Antibody Fv variants against a bacterial carrier domain-containing protein

The target is a carrier domain-containing protein from bacteria: MTRDRIFNIIVQNTCVVIPELEGHSFVETDRLADLGANSMDRAEIVMMTLESLSLKIPLIELVSAKNIGKLADLLHEKHQST

The starting antibody Fv, numbered sequentially along each chain, is: VH: QVQLVQSGAEVKKPGASVKVSCKASGYTFTDHWMHWVRQAPGQGLEWVGWISLKRGITFYAQKFRGRVTMTRDTSISTAYMELSRLRSDDTAVYYCARTTNIGGYSFIDYWGRGTLVTVSS VL: QAVLTQPPSVSGAPGQRVTISCTGSSSNMGDDNDVHWYQQLPGTAPKLLIYGNNNRPSGVPDRFSGSKSGTSASLAITGLQAEDEADYYCQSSPSFLLYLVFGGGTQLTVL

A model of the two together, with the target as the first chain:
Amino acid sequence: MTRDRIFNIIVQNTCVVIPELEGHSFVETDRLADLGANSMDRAEIVMMTLESLSLKIPLIELVSAKNIGKLADLLHEKHQST
Amino acid sequence: QVQLVQSGAEVKKPGASVKVSCKASGYTFTDHWMHWVRQAPGQGLEWVGWISLKRGITFYAQKFRGRVTMTRDTSISTAYMELSRLRSDDTAVYYCARTTNIGGYSFIDYWGRGTLVTVSS
Amino acid sequence: QAVLTQPPSVSGAPGQRVTISCTGSSSNMGDDNDVHWYQQLPGTAPKLLIYGNNNRPSGVPDRFSGSKSGTSASLAITGLQAEDEADYYCQSSPSFLLYLVFGGGTQLTVL
């Protein structure tokens, strides 16, 4: 699965959780908190994305991802390692 | 007004399962999450897990993974927690607890009255 | 499961001020973690007392206040009353993840 496909999965799940973002042009440096995702929204988006990727990894390993671009990079790395 | 009505006390033998219910009223059920928190007699609060009531997504405390299942039925605004392979140290009051968001903070604002589960041989 | 550190008990006379500390690590009580406080009267469910470090929900008397500095939080109760005799729990959520970390609880006795 390509890194860009993972990024699009993150975006799709973000729009499911926060439908008001359907028209937003997502960029690599977007932070979910800055887009209006509360801590419940962010947890839900991440868990939905992990499920879509069939990843069972400790969430502490995702803490370094400060924006959605870095989250996609990190998930791509973890997906390739499993 | 927000109400969380839990099922009645249960007495179980070791190795059995228990399913506790939590019926919500007075708000839009699927706009919130539900936590489950337990308290052994004379002990503190221990988090069991959460369920997203809209999507059914769950996350369990590591101690309970493999033994706990959280579900919901949105048509009757009811959340469930099932705990299997019970042992005596699972004896506790089990609370359902609603999460809300105010001012950028996420926290529990309402608790059920609790369901006592007693596990004894 | 991680537990925030609270004193097991505190006491005070009516009208006095008491504080209850709540201490964690940088991973569960850091700058990106918020602290909430719950009061549990004997034989009852917990009740929200303070949210987001220092916010009082409607119906909570202003003699209850919260604060957080570094990896430590504090609940202050002024004008102590007999009905304040209860167990008090702090709770934090680590940033990004919504799992709950509770303190061990503090039993407040009003003398």

All structures and binding effects are computed rather than measured, so they may be mistaken.

Round 1 tries heavy-chain R55K in CDR-H2, and scoring places its predicted binding below that of the starting design. R55 forms a salt bridge with target E44, hydrogen bonds to the backbone of target V16 and rests against both residues. Lysine keeps the charge but may be unable to reproduce arginine's spread of hydrogen bonds, although the variant cannot be placed reliably enough to tell. The starting design remains the running best.

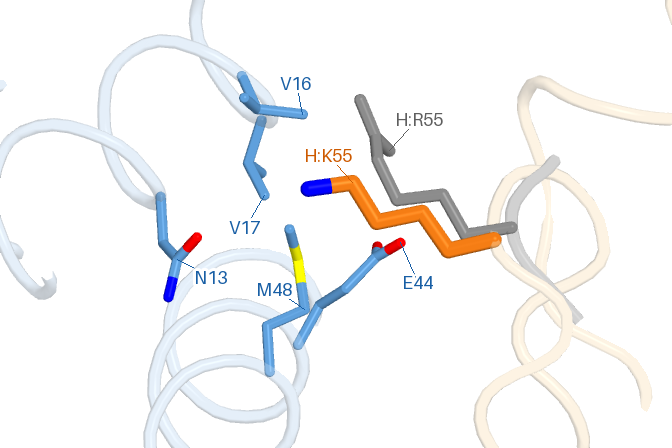
Heavy-chain R55K is overlaid on the earlier design's pose, with the old side chain in gray, the new one in orange and target N13, V16, V17, E44 and M48 in blue. Here and below, any dashes link polar atoms that lie close in one sampled model; the text follows the consensus of the predictions, so the two can differ.

Round 2 puts heavy-chain N101R into CDR-H3. With it present, the binder's hold on the target is expected to loosen. N101 lies against target N38 and hydrogen bonds to it. The arginine's position is uncertain, but a long, charged side chain is plausibly a poor substitute in a close pairing of two amides. N101 stays.

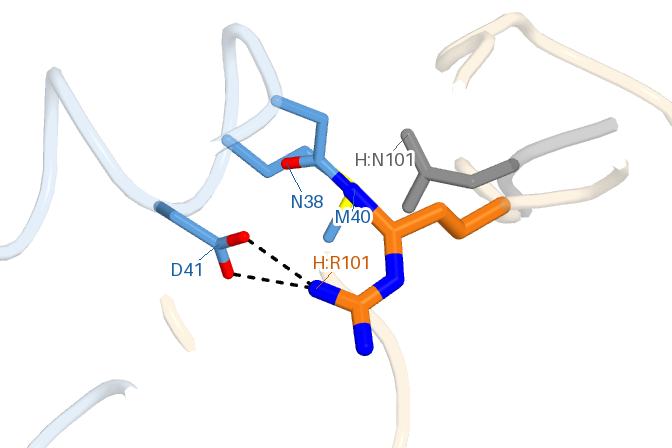
Heavy-chain N101R is shown with target N38, M40 and D41.

Round 3 scores light-chain F96H in CDR-L3, and the predicted verdict is neutral. F96 contacts target V46, whereas histidine only grazes target S39, R42 and A43. Elsewhere, heavy-chain S52 gains packing against target E44 and heavy-chain S106 loses its contact with target M40. The phenyl ring seems to contribute little here, and the running best is unchanged.

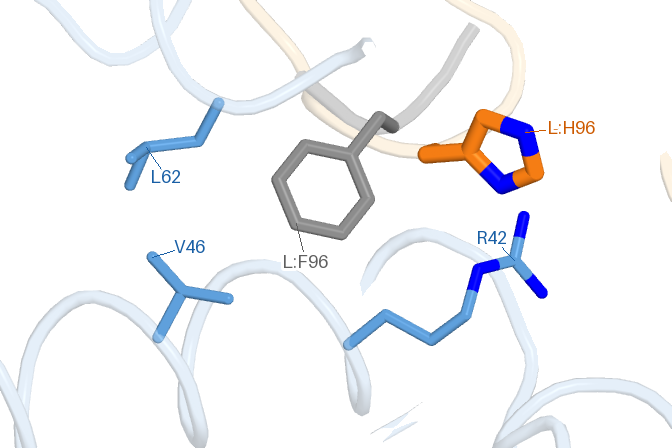
Light-chain F96H is shown with target R42, V46 and L62.

For heavy-chain R55F in round 4, the computed binding verdict is strongly favorable. Phenylalanine gives up arginine's salt bridge and hydrogen bond, but keeps contact with target V16 and E44 and adds V17 and M48. These valines and the methionine offer a largely nonpolar surface, which probably suits a hydrophobic ring better than a charged group. Packing against target E44 passes from heavy-chain I57 to S52, while light-chain F96 reaches target L62 and light-chain L97 reaches target A43. R55F joins the running best.

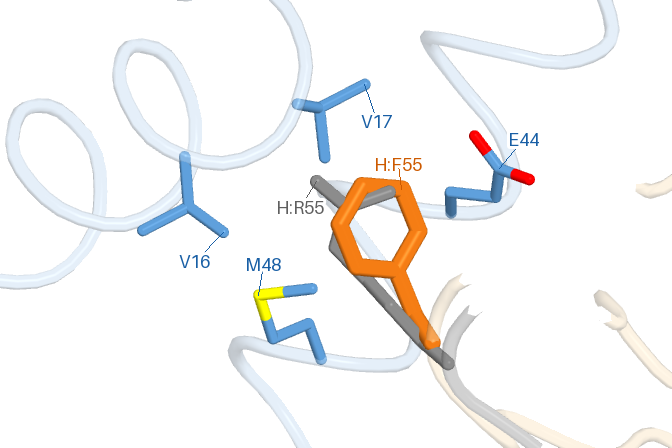
Heavy-chain R55F is shown with target V16, V17, E44 and M48.

In round 5, scoring of heavy-chain W33A in CDR-H1 places it far below the running best in predicted binding. The tryptophan spans target M40, A43 and E44 and hydrogen bonds to E44, while alanine retains only M40. Light-chain F96 also loses target L62, and light-chain L97 loses target A43 and M47. A new salt bridge from light-chain D32 to target K66 and a hydrogen bond from the backbone of light-chain S95 to target R42 apparently cannot make up for the missing indole. W33 is kept.

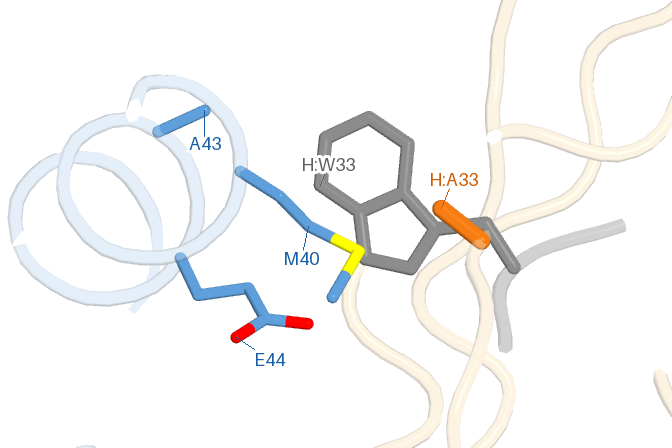
Heavy-chain W33A is shown with target M40, A43 and E44.

Round 6 introduces heavy-chain S52N in CDR-H2, and with it the modelled hold loosens sharply. S52 sits against target E44 and hydrogen bonds to it. Asparagine can also donate hydrogen bonds, so its extra bulk may be the problem, though there is no dependable structure to confirm this. Serine stays.

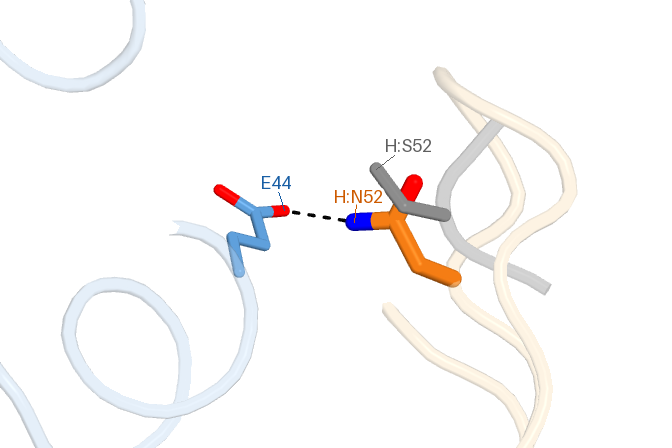
Heavy-chain S52N is shown with target E44.

Round 7 scores heavy-chain S52H together with heavy-chain T100K in CDR-H3. The predicted verdict is a large loss. The pair replaces both the serine bonded to target E44 and a threonine that only brushes target M40, and neither new side chain can be located with certainty. The result fits a need for a small residue at heavy-chain position 52, but T100K may share the blame. Neither mutation is kept.

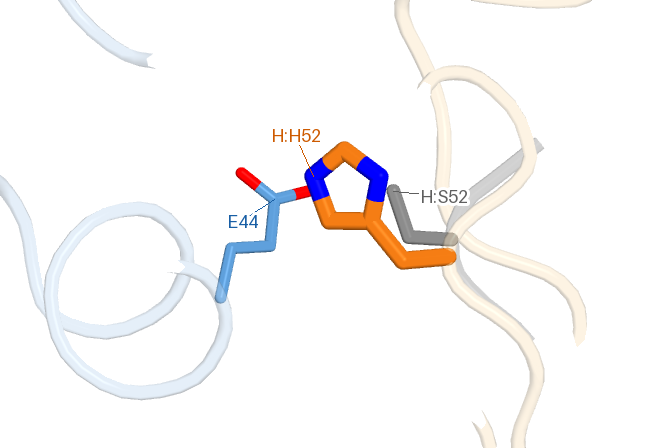
Heavy-chain S52H is overlaid on the earlier design's pose beside target E44.

Looking at heavy-chain I57V in CDR-H2 combined with light-chain F96I in round 8, the computed verdict is favorable. Valine keeps the isoleucine's contacts with target M47 and M48 using a smaller side chain. At light-chain position 96, isoleucine retains the ring's contacts with target V46 and L62 and trades V63 for R42. Light-chain Y99 also meets target L59. Trimming these hydrophobic residues may let the loops settle better, but neither mutation can be credited alone. Both are carried forward.

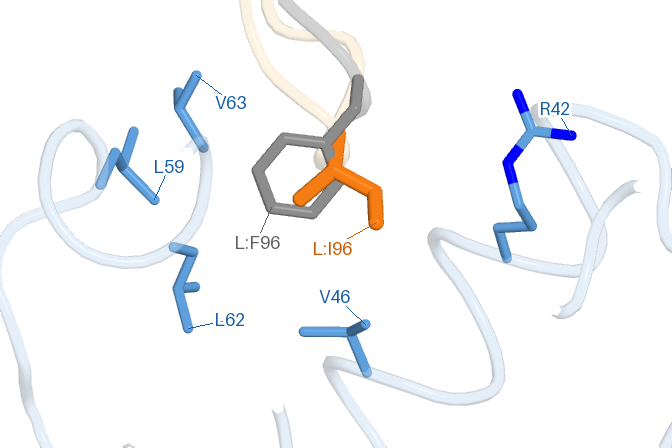
Light-chain F96I is shown with target R42, V46, L59, L62 and V63.

Round 9 tries heavy-chain F55Y, whose predicted binding falls far below the running best. F55 lies against target V16, V17, E44 and M48, while the tyrosine variant has no trustworthy placement. The only chemical difference is a hydroxyl, which may be costly to accommodate on this mostly nonpolar patch. F55 remains.

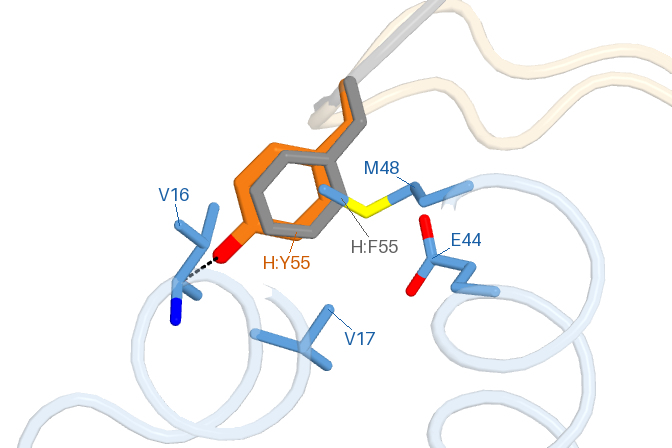
Heavy-chain F55Y is shown with target V16, V17, E44 and M48.

Round 10 makes heavy-chain T58S in CDR-H2, and the binder's hold is expected to tighten. Threonine only skims target M47, and serine is similarly marginal against M47 and E51, so its own contacts hardly explain the gain. The neighboring heavy-chain V57, however, now also reaches target E44 and E51. Removing the threonine's methyl may allow the loop to sit closer. T58S enters the running best.

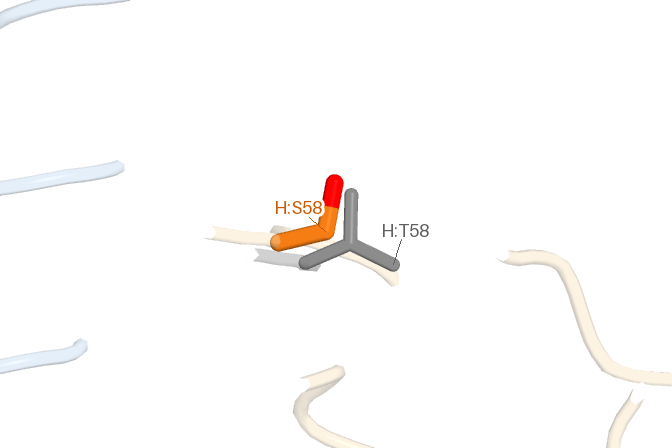
Heavy-chain T58S is shown with no target residue near enough to be drawn.

Round 11 scores heavy-chain F55L with heavy-chain S58T, and the predicted verdict is a large loss. Leucine keeps target V16 but lacks the ring's contacts with V17, E44 and M48. The restored threonine again only skims target M47, heavy-chain V57 loses target E44 and E51, and light-chain I96 loses target R42. Reduced coverage at position 55 and reversal of the previous gain probably both contribute. The pair is dropped.

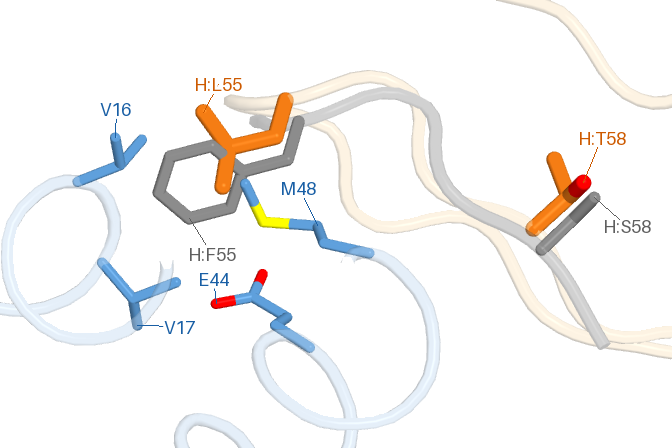
Heavy-chain F55L and S58T are shown with target V16, V17, E44 and M48.

Round 12 returns to heavy-chain F55Y, now alongside S58, and the computed binding verdict is unfavorable. This time tyrosine contacts target V16, V17, E44 and M48, just as phenylalanine does, but heavy-chain V57 loses target E44. Since tyrosine falls short in both backgrounds, the hydroxyl seems to carry a cost even when the ring finds the same partners. The running best keeps F55.

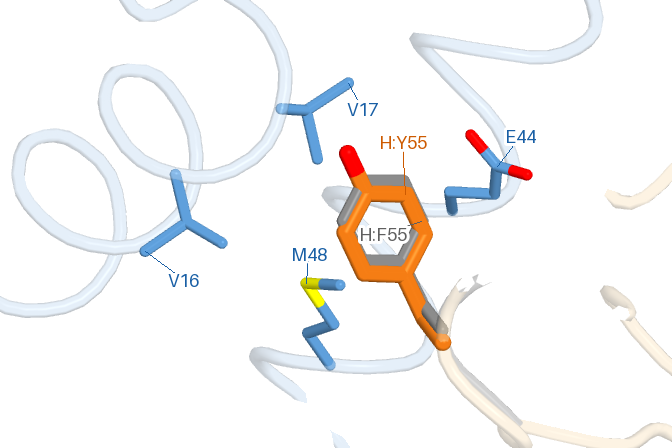
Heavy-chain F55Y is shown beside target V16, V17, E44 and M48.

In round 13, scoring of heavy-chain T99F in CDR-H3 places it above the running best in predicted binding. Both side chains contact target M40, and the only change elsewhere is that light-chain I96 loses target V46. No new partner accounts for the gain, but an aromatic ring may cover the methionine more fully than a small, polar threonine does. T99F is carried forward.

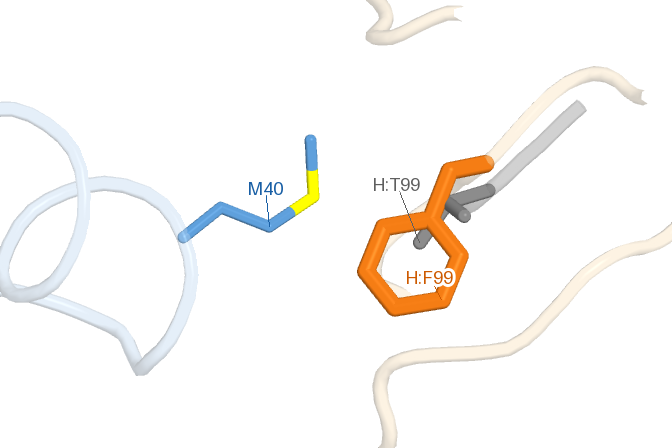
Heavy-chain T99F is shown with target M40.

With heavy-chain V57D present in round 14, the modelled hold loosens greatly. Valine fits against target E44, M47, M48 and E51. Aspartate replaces that packing with a negative charge near both glutamates, which probably repel it. The disturbance extends along CDR-H2, where heavy-chain W50, S52 and F55 lose packing against target A43, E44 and V16, respectively. New contacts from light-chain I96 to target V46 and from light-chain L98 to target A43 do not compensate, and V57 stays.

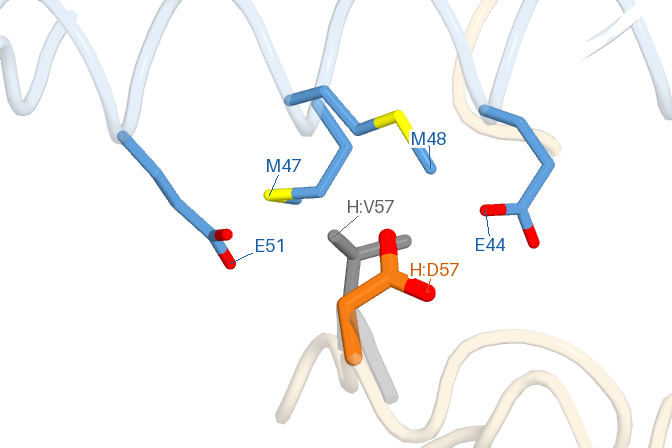
Heavy-chain V57D is shown with target E44, M47, M48 and E51.

Round 15 scores heavy-chain F99W, and the predicted verdict is a loss. Tryptophan rests on target M40 as phenylalanine does, so the contacts leave the difference unexplained. Phenylalanine outranks both threonine and tryptophan here, which suggests room for a single ring but a poorer fit for the larger indole. F99 is retained.

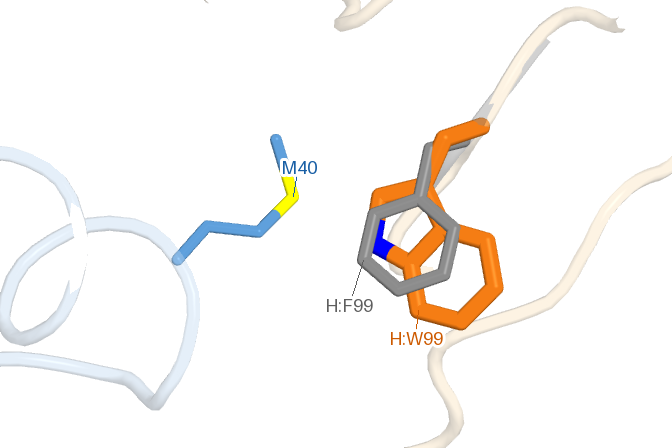
Heavy-chain F99W is shown with target M40.

Looking at light-chain L98Y in CDR-L3 in round 16, the computed binding verdict is strongly unfavorable. Leucine touches target S39 and M40. Tyrosine stays against S39 and adds a hydrogen bond to it, but loses M40. Nonpolar contact with the methionine appears to be worth more than the new polar interaction, and L98 stays.

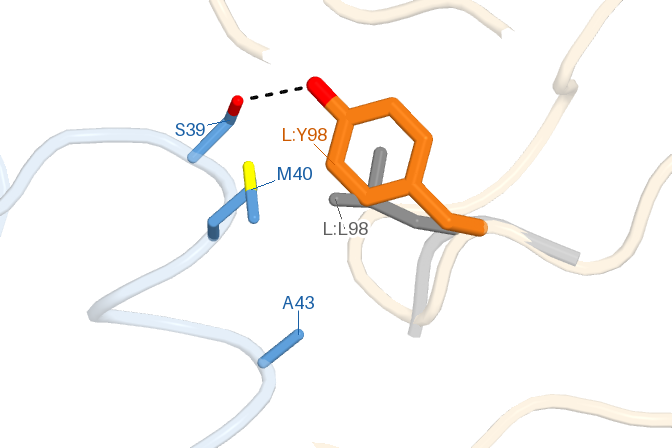
Light-chain L98Y is shown with target S39, M40 and A43.

The best design overall is the one from round 13, which ranks far above the start in predicted binding. It carries heavy-chain R55F, I57V, T58S and T99F, along with light-chain F96I, and its interface is modelled with confidence.

Its sequence is: VH: QVQLVQSGAEVKKPGASVKVSCKASGYTFTDHWMHWVRQAPGQGLEWVGWISLKFGVSFYAQKFRGRVTMTRDTSISTAYMELSRLRSDDTAVYYCARFTNIGGYSFIDYWGRGTLVTVSS VL: QAVLTQPPSVSGAPGQRVTISCTGSSSNMGDDNDVHWYQQLPGTAPKLLIYGNNNRPSGVPDRFSGSKSGTSASLAITGLQAEDEADYYCQSSPSILLYLVFGGGTQLTVL

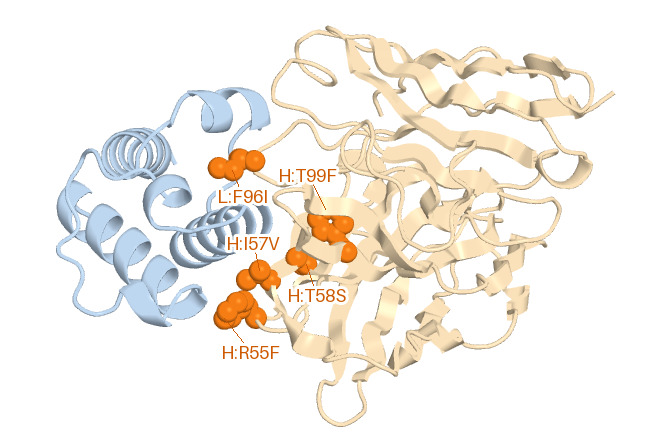
The whole final complex is shown with the target in pale blue, the binder in pale orange and the side chains that differ from the start as orange spheres.

The predictions favor a binder that covers the target's nonpolar helical surface with closely fitted hydrophobic side chains. On the heavy chain, that means phenylalanine at 55 against target V16, V17 and M48, tryptophan at 33 across target M40, A43 and E44, and phenylalanine at 99 on target M40. A compact hydrophobic residue at heavy-chain 57, with serine beside it at 58, suits target M47 and M48. Light-chain L98 adds to the cover of target M40, while light-chain position 96 appears more tolerant. Heavy-chain W50 and F59 and light-chain L97 and Y99 extend the modelled interface around target M47 and L59, though none is varied here.

The favored polar contacts come from neutral side chains: heavy-chain S52 and W33 hydrogen bond to target E44, the unvaried heavy-chain S106 bonds to target S39, and heavy-chain N101 sits against target N38. On the heavy chain, the predictions argue against a positive charge or a hydroxyl at 55, a negative charge at 57, stripping the ring from 33, and bulkier replacements for S52, F99 or N101. On the light chain, they argue against trading the nonpolar contact of L98 for a tyrosine's hydrogen bond.